# Mutations of a minibinder against adenylyl-sulfate kinase

A phenylalanine on a helix of adenylyl-sulfate kinase from Pseudomonadota is the landmark of this site, its ring set among aliphatic side chains, a tyrosine and a histidine. A 74-residue minibinder is modelled against this surface. All structures and outcomes described here come from computation, and none from measurement.

Target sequence: MVIWMIGLAGSGKTTVGRALYERMKMKNPATVFLDGDHVREIMGDDLGHTIEDRERNGRRICNLCHYFDSQGIDVVACVLSLFHEQQDWNREHLTEYFEVFIDVPMAVLEERDQKQLYSGARAGQIKNVAGIDIPFTPPKQPNLVIENGAFCDDFSSHVNKVLSAISARRGETS

Starting binder: NNEDDFDYSGLNDEELIERARKDFAEAIKYAEENGIDKIDVLREAFKKAIVNLSPIRTLILAKLLMEIEEEERQ

Structure prediction before any mutation:
Amino acid sequence: MVIWMIGLAGSGKTTVGRALYERMKMKNPATVFLDGDHVREIMGDDLGHTIEDRERNGRRICNLCHYFDSQGIDVVACVLSLFHEQQDWNREHLTEYFEVFIDVPMAVLEERDQKQLYSGARAGQIKNVAGIDIPFTPPKQPNLVIENGAFCDDFSSHVNKVLSAISARRGETS
Amino acid sequence: NNEDDFDYSGLNDEELIERARKDFAEAIKYAEENGIDKIDVLREAFKKAIVNLSPIRTLILAKLLMEIEEEERQ
């Protein structure tokens, strides 16, 4: 199974994704965590954050997910995921694909302003910021949408929502 | 994504990656010098990295295995 965690910078997708990974790993030792930053660095450190580089990095993540999936390894992938065609490819080629969108209003992301990313982008000091100068369109067919606009210091409720939604889709009893 | 992942655990990742690349290059060299199949060595390391909660080592090993497997198809 591949769980594809989608969200903009500052959405909390990686925090939720890591907590989910830890829970899944306890049941299945053959579980891996993928982070877009790690993939970018490991696969050559040759890609920046232009729309072209984000497309190439997104394809690399899709290919890694397929490689793990083909061996029966479960994956939690934390991805900004700008490209709907890559989400469609995942649905077509992965044995079981579960798509989670961590939805945070842009105004909340800018208020959080993690490492001054959004204020820097608004000032024209930082380029290639998704949701500012690179368009972000929410996924068309998410299996689950998690609203993360409120402050949360315990992500266990979000992780439980993901696990429950997976169980419901599989027709498993609670 | 880089914009989401500016936490302090990322600051040591570069060192972990460099260490893992060196370890696996040495393991490949050792295998080649001793007539051991490098794919078998990397697959065993891959299984260990998954079990031992080593995500960075797992990614590097997946990359190496994918590259070798692609080369063998040509």
């Amino acid at each position: 199974m591949v769980i594809w965690m989608i969200g903009l910078a500052g959405s909390g997708k990686t925090t939720v994704g890591r907590a989910l990974y830890e829970r899944m790993k306890m049941k299945n030792p053959a579980t891996v965590f993928l982070d877009g930053d790690h993939v970018r660095e490991i696969m050559g450190d040759d890609l920046g954050h232009t729309i072209e580089d984000r497309e190439r990095n997104g394809r690399r993540i899709c290919n890694l997910c397929h490689y793990f999936d083909s061996q029966g390894i479960d994956v939690v992938a934390c991805v900004l995921s700008l490209f709907h065609e890559q989400q469609d490819w995942n649905r077509e080629h992965l044995t079981e694909y579960f798509e989670v969108f961590i939805d945070v209003p842009m105004a909340v992301l800018e208020e959080r302003d993690q490492k001054q990313l959004y204020s820097g982008a608004r000032a024209g000091q930082i380029k290639n910021v998704a949701g500012i100068d690179i368009p972000f369109t929410p996924p068309k067919q998410p299996n689950l949408v998690i609203e993360n606009g409120a402050f949360c210091d315990d992500f266990s409720s979000h992780v439980n929502k993901v696990l429950s939604a997976i169980s419901a889709r599989r027709g498993e009893t609670s | 994504n880089n914009e989401d992942d500016f936490d302090y655990s990322g600051l040591n990742d570069e060192e972990l990656i460099e260490r893992a690349r060196k370890d696996f290059a040495e393991a490949i060299k050792y295998a080649e010098e001793n007539g051991i199949d490098k794919i078998d060595v990397l697959r065993e390391a891959f299984k260990k990295a998954i079990v031992n909660l080593s995500p960075i080592r797992t990614l590097i090993l997946a990359k190496l295995l994918m590259e070798i497997e692609e080369e063998e198809r040509q």

Initially, the binder's third helix lies across target Ile42, Tyr67 and Phe68. Its second helix reaches target Ala30 and Ile73, and its first meets target His38, Glu41 and Ile42. Each mutant is made from the incumbent, the best design so far, and compared with it.

## The amino-terminal loop

D4E is predicted to strengthen binding and becomes the incumbent. Binder Asp4 touches target Ala9, forms a salt bridge with Lys13, and hydrogen-bonds to Gly10 and Gln114, whereas the longer glutamate finds no lasting partner. Elsewhere, binder Leu59 trades target Leu34 for His38. These contacts do not readily explain the gain.

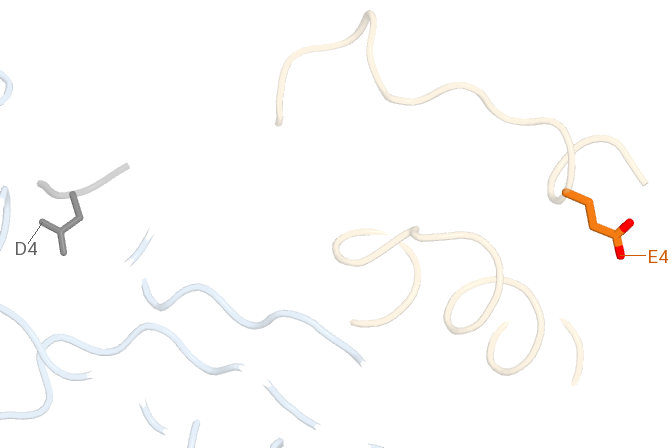
D4E is shown with the old binder laid onto the new pose, the old side chain gray and the new one orange; target residues, blue in close-ups, are too distant to appear. Here and below, any dashes link polar atoms that lie close in one sampled model; the text counts only contacts that most of the models share.

## The helices facing target His38, Ile42 and Tyr67

L59R with K63E is predicted to weaken binding greatly. In the incumbent, binder Leu59 nestles among target His38, Val39, Ile42 and Leu64, while binder Lys63 lies against target Ile42 and Met43. The mutant cannot be placed reliably. Burying arginine's charge in a largely nonpolar patch is a plausible cause, although the charge reversal may contribute.

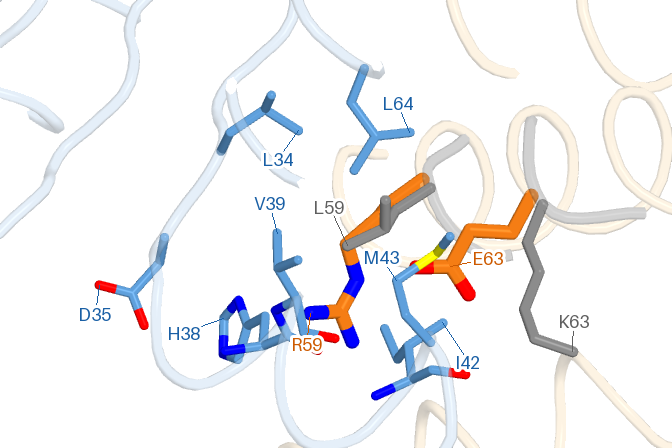
L59R and K63E are laid onto the earlier pose beside target Leu34, His38, Val39, Ile42, Met43 and Leu64.

With I17V, predicted affinity decreases sharply. Binder Ile17, on the first helix, rests against target Glu41 and Ile42, and the valine mutant has no dependable binding geometry. Valine is just one carbon smaller, which suggests that this arrangement needs the full reach of isoleucine.

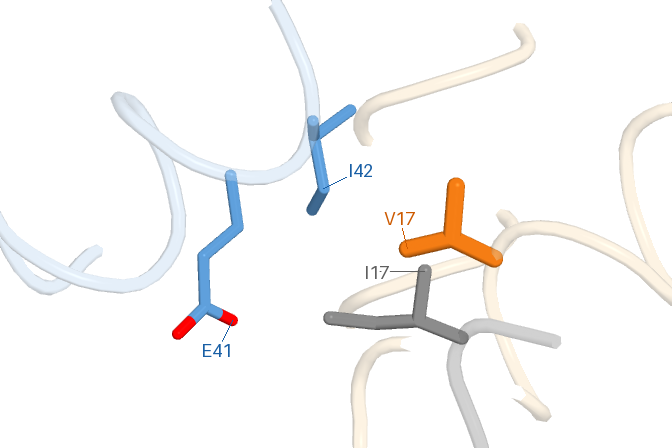
I17V is shown with target Glu41 and Ile42.

D13N is predicted to destabilize the complex. Binder Asp13, also on the first helix, touches and hydrogen-bonds to target His38, but the neutral asparagine turns to target Glu41. Binder Leu59 loses target His38 and Val39, while binder Met66 gains target Asn63. The carboxylate may help hold the binder against the histidine.

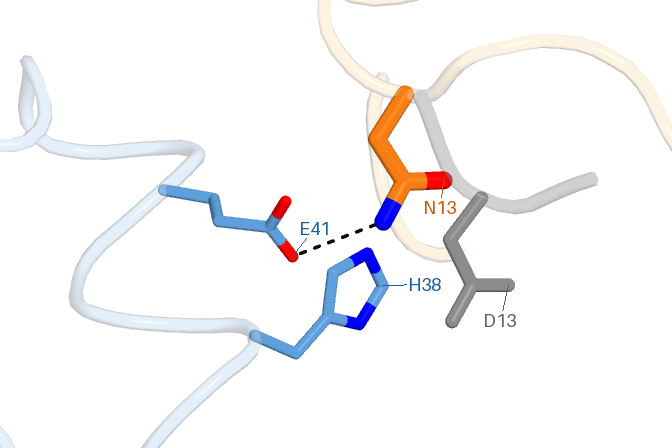
D13N appears beside target His38 and Glu41.

Predicted binding is far weaker for M66E. Binder Met66, on the third helix, leans on target Tyr67, and with glutamate no credible complex emerges. A carboxylate is probably a poor substitute for a flexible, nonpolar side chain against an aromatic ring.

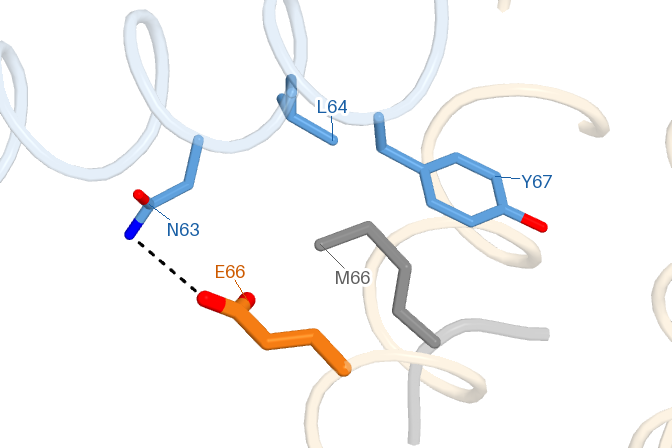
M66E is shown with target Asn63, Leu64 and Tyr67.

E14Q leaves predicted affinity essentially unchanged and is not retained. Binder Glu14, on the first helix, sits near the like charge of target Glu41, which glutamine only grazes. Any repulsion between the two acids apparently costs little.

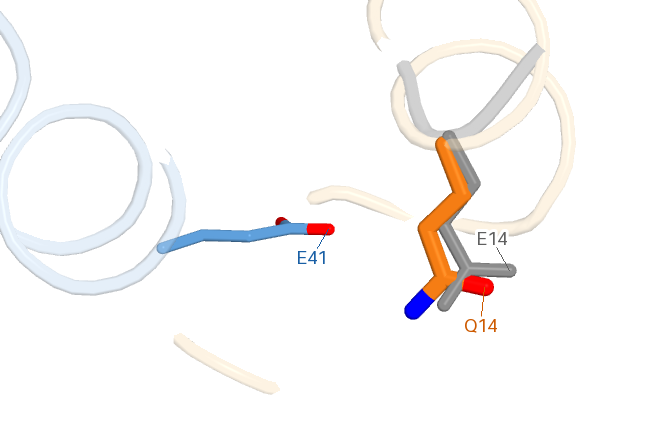
E14Q appears next to target Glu41.

D13E is predicted to weaken binding severely. Glutamate keeps the charge of binder Asp13, the partner of target His38, yet the mutant's placement becomes uncertain. Taken with D13N, this suggests that both charge and short reach matter here.

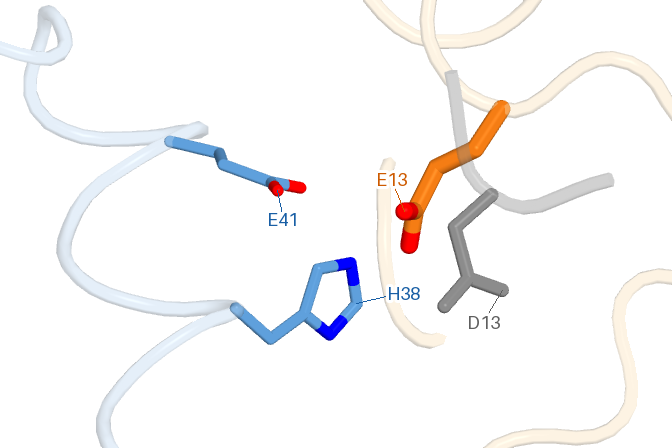
D13E is shown with target His38 and Glu41.

For L59F, predicted affinity decreases steeply. The leucine's contacts with target His38, Val39, Ile42 and Leu64 give way to an unresolved interface. Hydrophobicity alone seems insufficient, since a rigid ring may not fit where a smaller, branched side chain does.

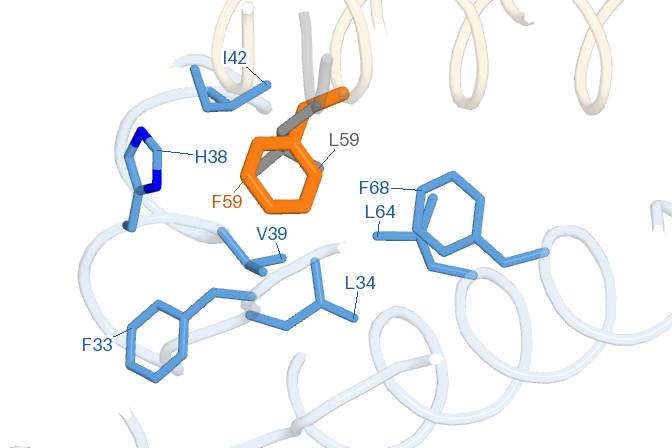
L59F is shown among target Phe33, Leu34, His38, Val39, Ile42, Leu64 and Phe68.

Combining E14D with L59R is predicted to destabilize the complex greatly. The binder keeps an acid at position 14, formerly near target Glu41, but loses the leucine facing target Val39 and Ile42, and no trustworthy arrangement results. Arginine, shared with the earlier double mutant, is the likelier cause, though it is never tested alone.

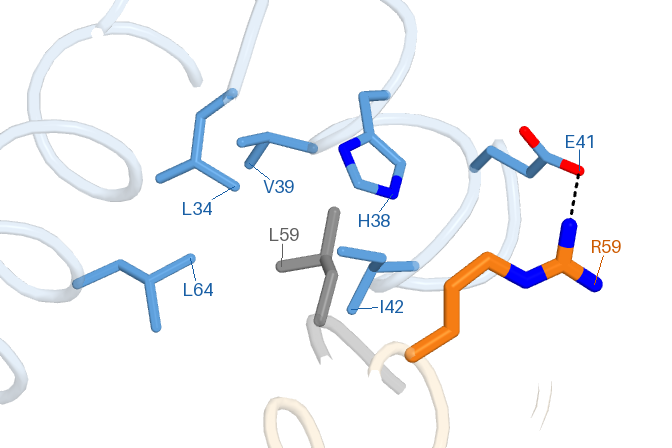
L59R is shown with target Leu34, His38, Val39, Glu41, Ile42 and Leu64.

With L59Y and A62Y together, predicted binding is much weaker. Binder Ala62 sits against target Tyr67 and Phe68, a helical turn from binder Leu59, and the double mutant cannot be positioned with confidence. Two bulky rings probably crowd this face of the helix, but their effects cannot be separated. The incumbent still carries only D4E.

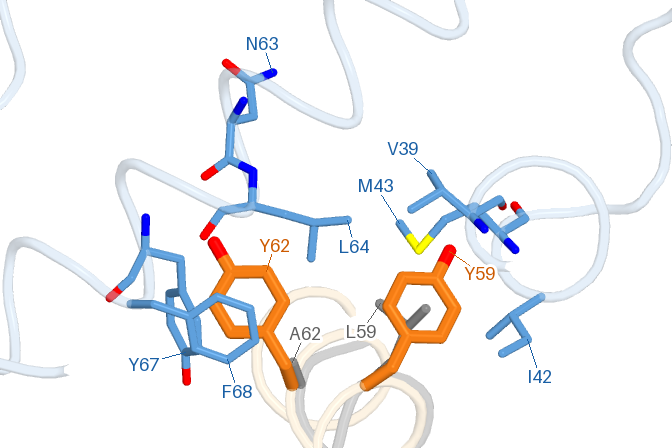
L59Y and A62Y are laid onto the earlier pose near target Val39, Ile42, Leu64, Tyr67 and Phe68.

## The two ends of the third helix

P55T is predicted to stabilize the complex and is carried forward. Binder Pro55 lies against target Phe33, whereas threonine only brushes Phe33 and His38. Binder Leu59 regains target Leu34, while binder Ile56 and Lys63 lose target His38 and Ile42, respectively. The contacts offer no clear explanation, though removing proline's backbone constraint may let the helix settle differently.

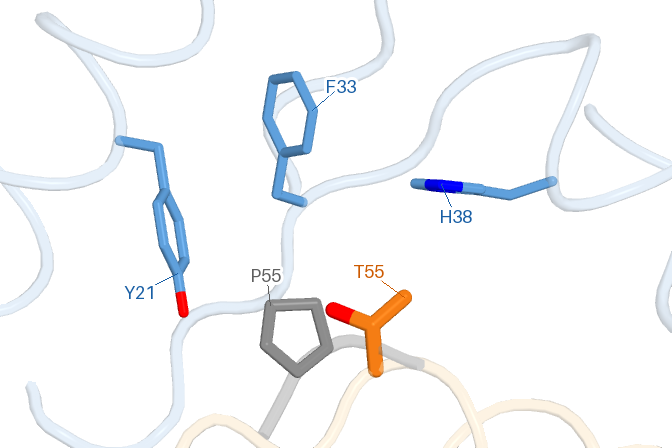
P55T appears with target Tyr21, Phe33 and His38.

With L65K, predicted affinity increases greatly, and this mutant becomes the incumbent. Binder Leu65 scarcely reaches target Tyr67, but lysine hydrogen-bonds to both Tyr67 and Gln71. Its long, amine-tipped chain appears well suited to their hydroxyl and amide groups.

The binder also shifts. On its second helix, Arg43 now meets target Gln71, and Lys47 meets target Ala30 and Ile73. Binder Ile17 leaves target Glu41 and Ile42, and binder Ile50 loses its backbone hydrogen bond to target Lys25. The gain may reflect this new seating as well as the lysine's own bonds.

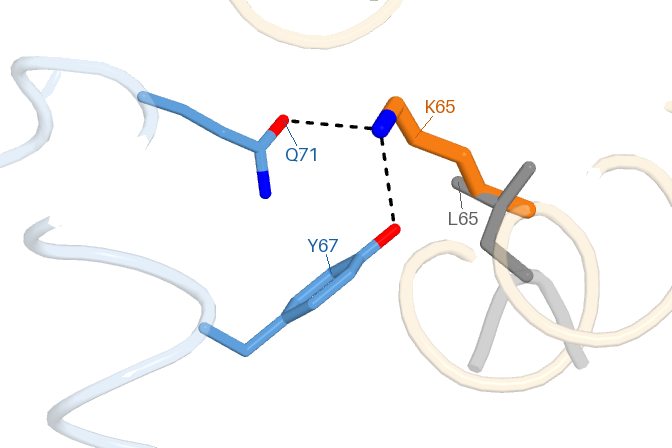
L65K is shown with target Tyr67 and Gln71.

## The second helix and the periphery

R43N with I68F is predicted to strengthen binding, and both mutations are kept. Asparagine rests against target Gln71 as arginine does, while binder position 68 has no persistent target contact with either side chain. Binder Ile50 gains contact with target Ala30. Neither mutation can be credited alone.

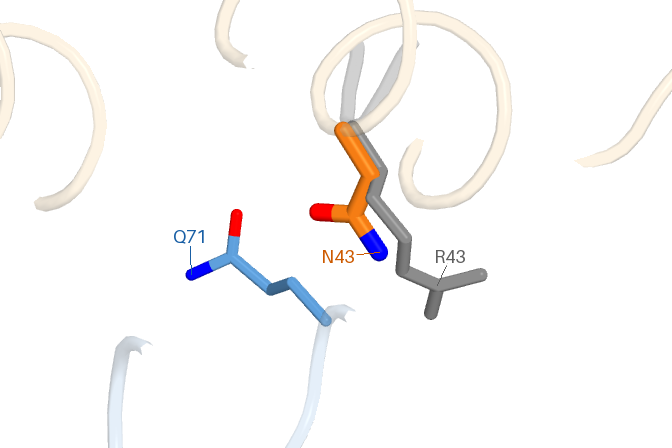
R43N appears beside target Gln71.

D5E makes no appreciable difference to predicted binding, so the incumbent stands. Binder Asp5 hydrogen-bonds to target Thr14 in the starting design, but by this stage neither acid engages the target steadily. Extra length in a disengaged loop presumably matters little.

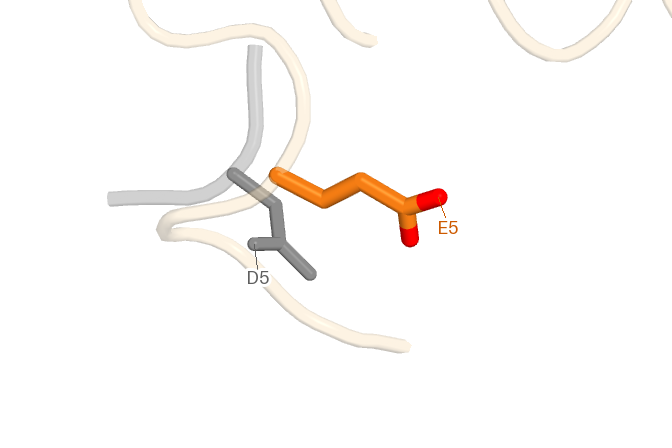
D5E is shown with no target residue near enough to draw.

The pair R57E and I60L also leaves predicted affinity about level and is set aside. Binder position 57 has no regular target partner with either charge, and leucine at 60 preserves the contact with target Ile42. Other contacts rearrange, with binder Ile56 moving from target Glu41 to Ile42, and binder Leu59 exchanging target Phe68 for Leu34 and Val39. The gains and losses may roughly cancel.

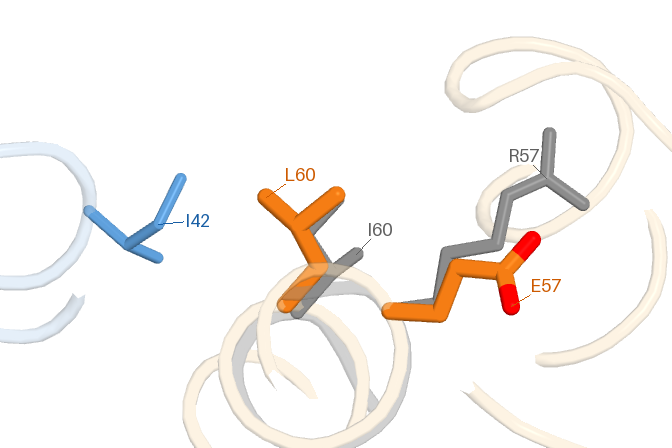
I60L and R57E are shown with target Ile42.

V41S is predicted to destabilize the complex severely. Binder Val41, on the second helix, makes no sustained target contact, yet the serine mutant lacks a reliable placement. Interface contacts do not account for this; a small polar residue may disturb the binder's own helical packing.

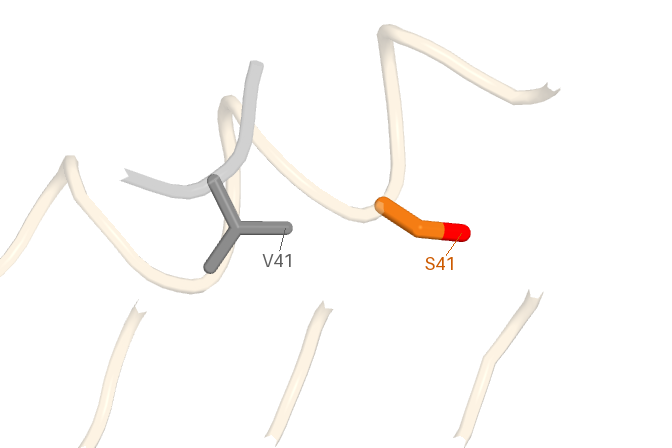
V41S is laid onto the earlier pose, with no target residue close enough to draw.

For N43K, predicted binding is weaker, and asparagine stays. Both side chains touch target Gln71, so the contacts leave the difference unexplained. A preference for a short, neutral residue over a long cation would also fit the earlier result of R43N with I68F.

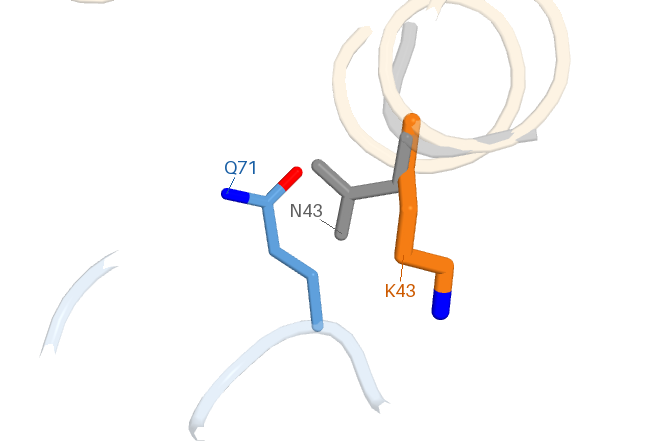
N43K appears beside target Gln71.

## The assembled interface

The best design carries D4E, R43N, P55T, L65K and I68F. Its predicted binding is far stronger than that of the starting binder, and its interface is modelled with confidence.

Final binder: NNEEDFDYSGLNDEELIERARKDFAEAIKYAEENGIDKIDVLNEAFKKAIVNLSTIRTLILAKLKMEFEEEERQ

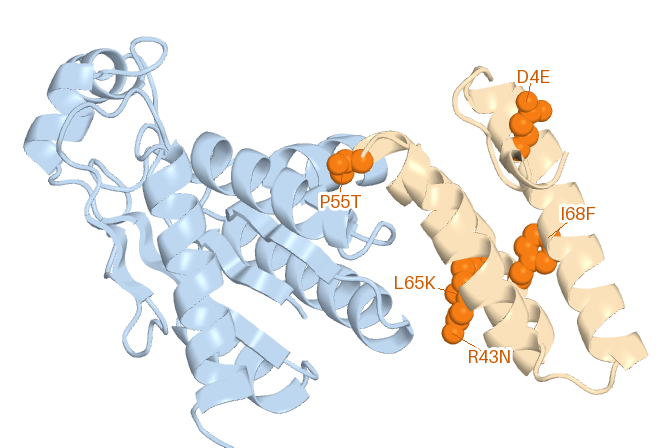
The whole final complex shows the target in pale blue and the binder in pale orange, with side chains that differ from the start as orange spheres.

The predictions favor a closely fitted nonpolar center. Binder Leu59 lies among target His38, Ile42, Leu64 and Phe68, supported by binder Phe46, Thr58 and a small Ala62 against target Phe68. Binder position 60 accepts isoleucine or leucine against target Ile42, and binder Met66 covers target Tyr67. Binder Lys47 and Ile50 extend the interface to target Ala30 and Ile73, although neither is varied.

Around this center, they favor polar side chains that can reach a partner. Chief among these is binder Lys65, which bonds to target Tyr67 and Gln71. Binder Thr55 bonds to the backbone of target Phe33 in the final model, and asparagine is preferred to lysine at binder position 43.

The predictions disfavor an aromatic ring, and probably a charge, at binder position 59, as well as glutamate at 66 and serine at 41. They also favor keeping binder Asp13 and Ile17, although that evidence precedes the shift in pose and neither residue belongs to the final interface.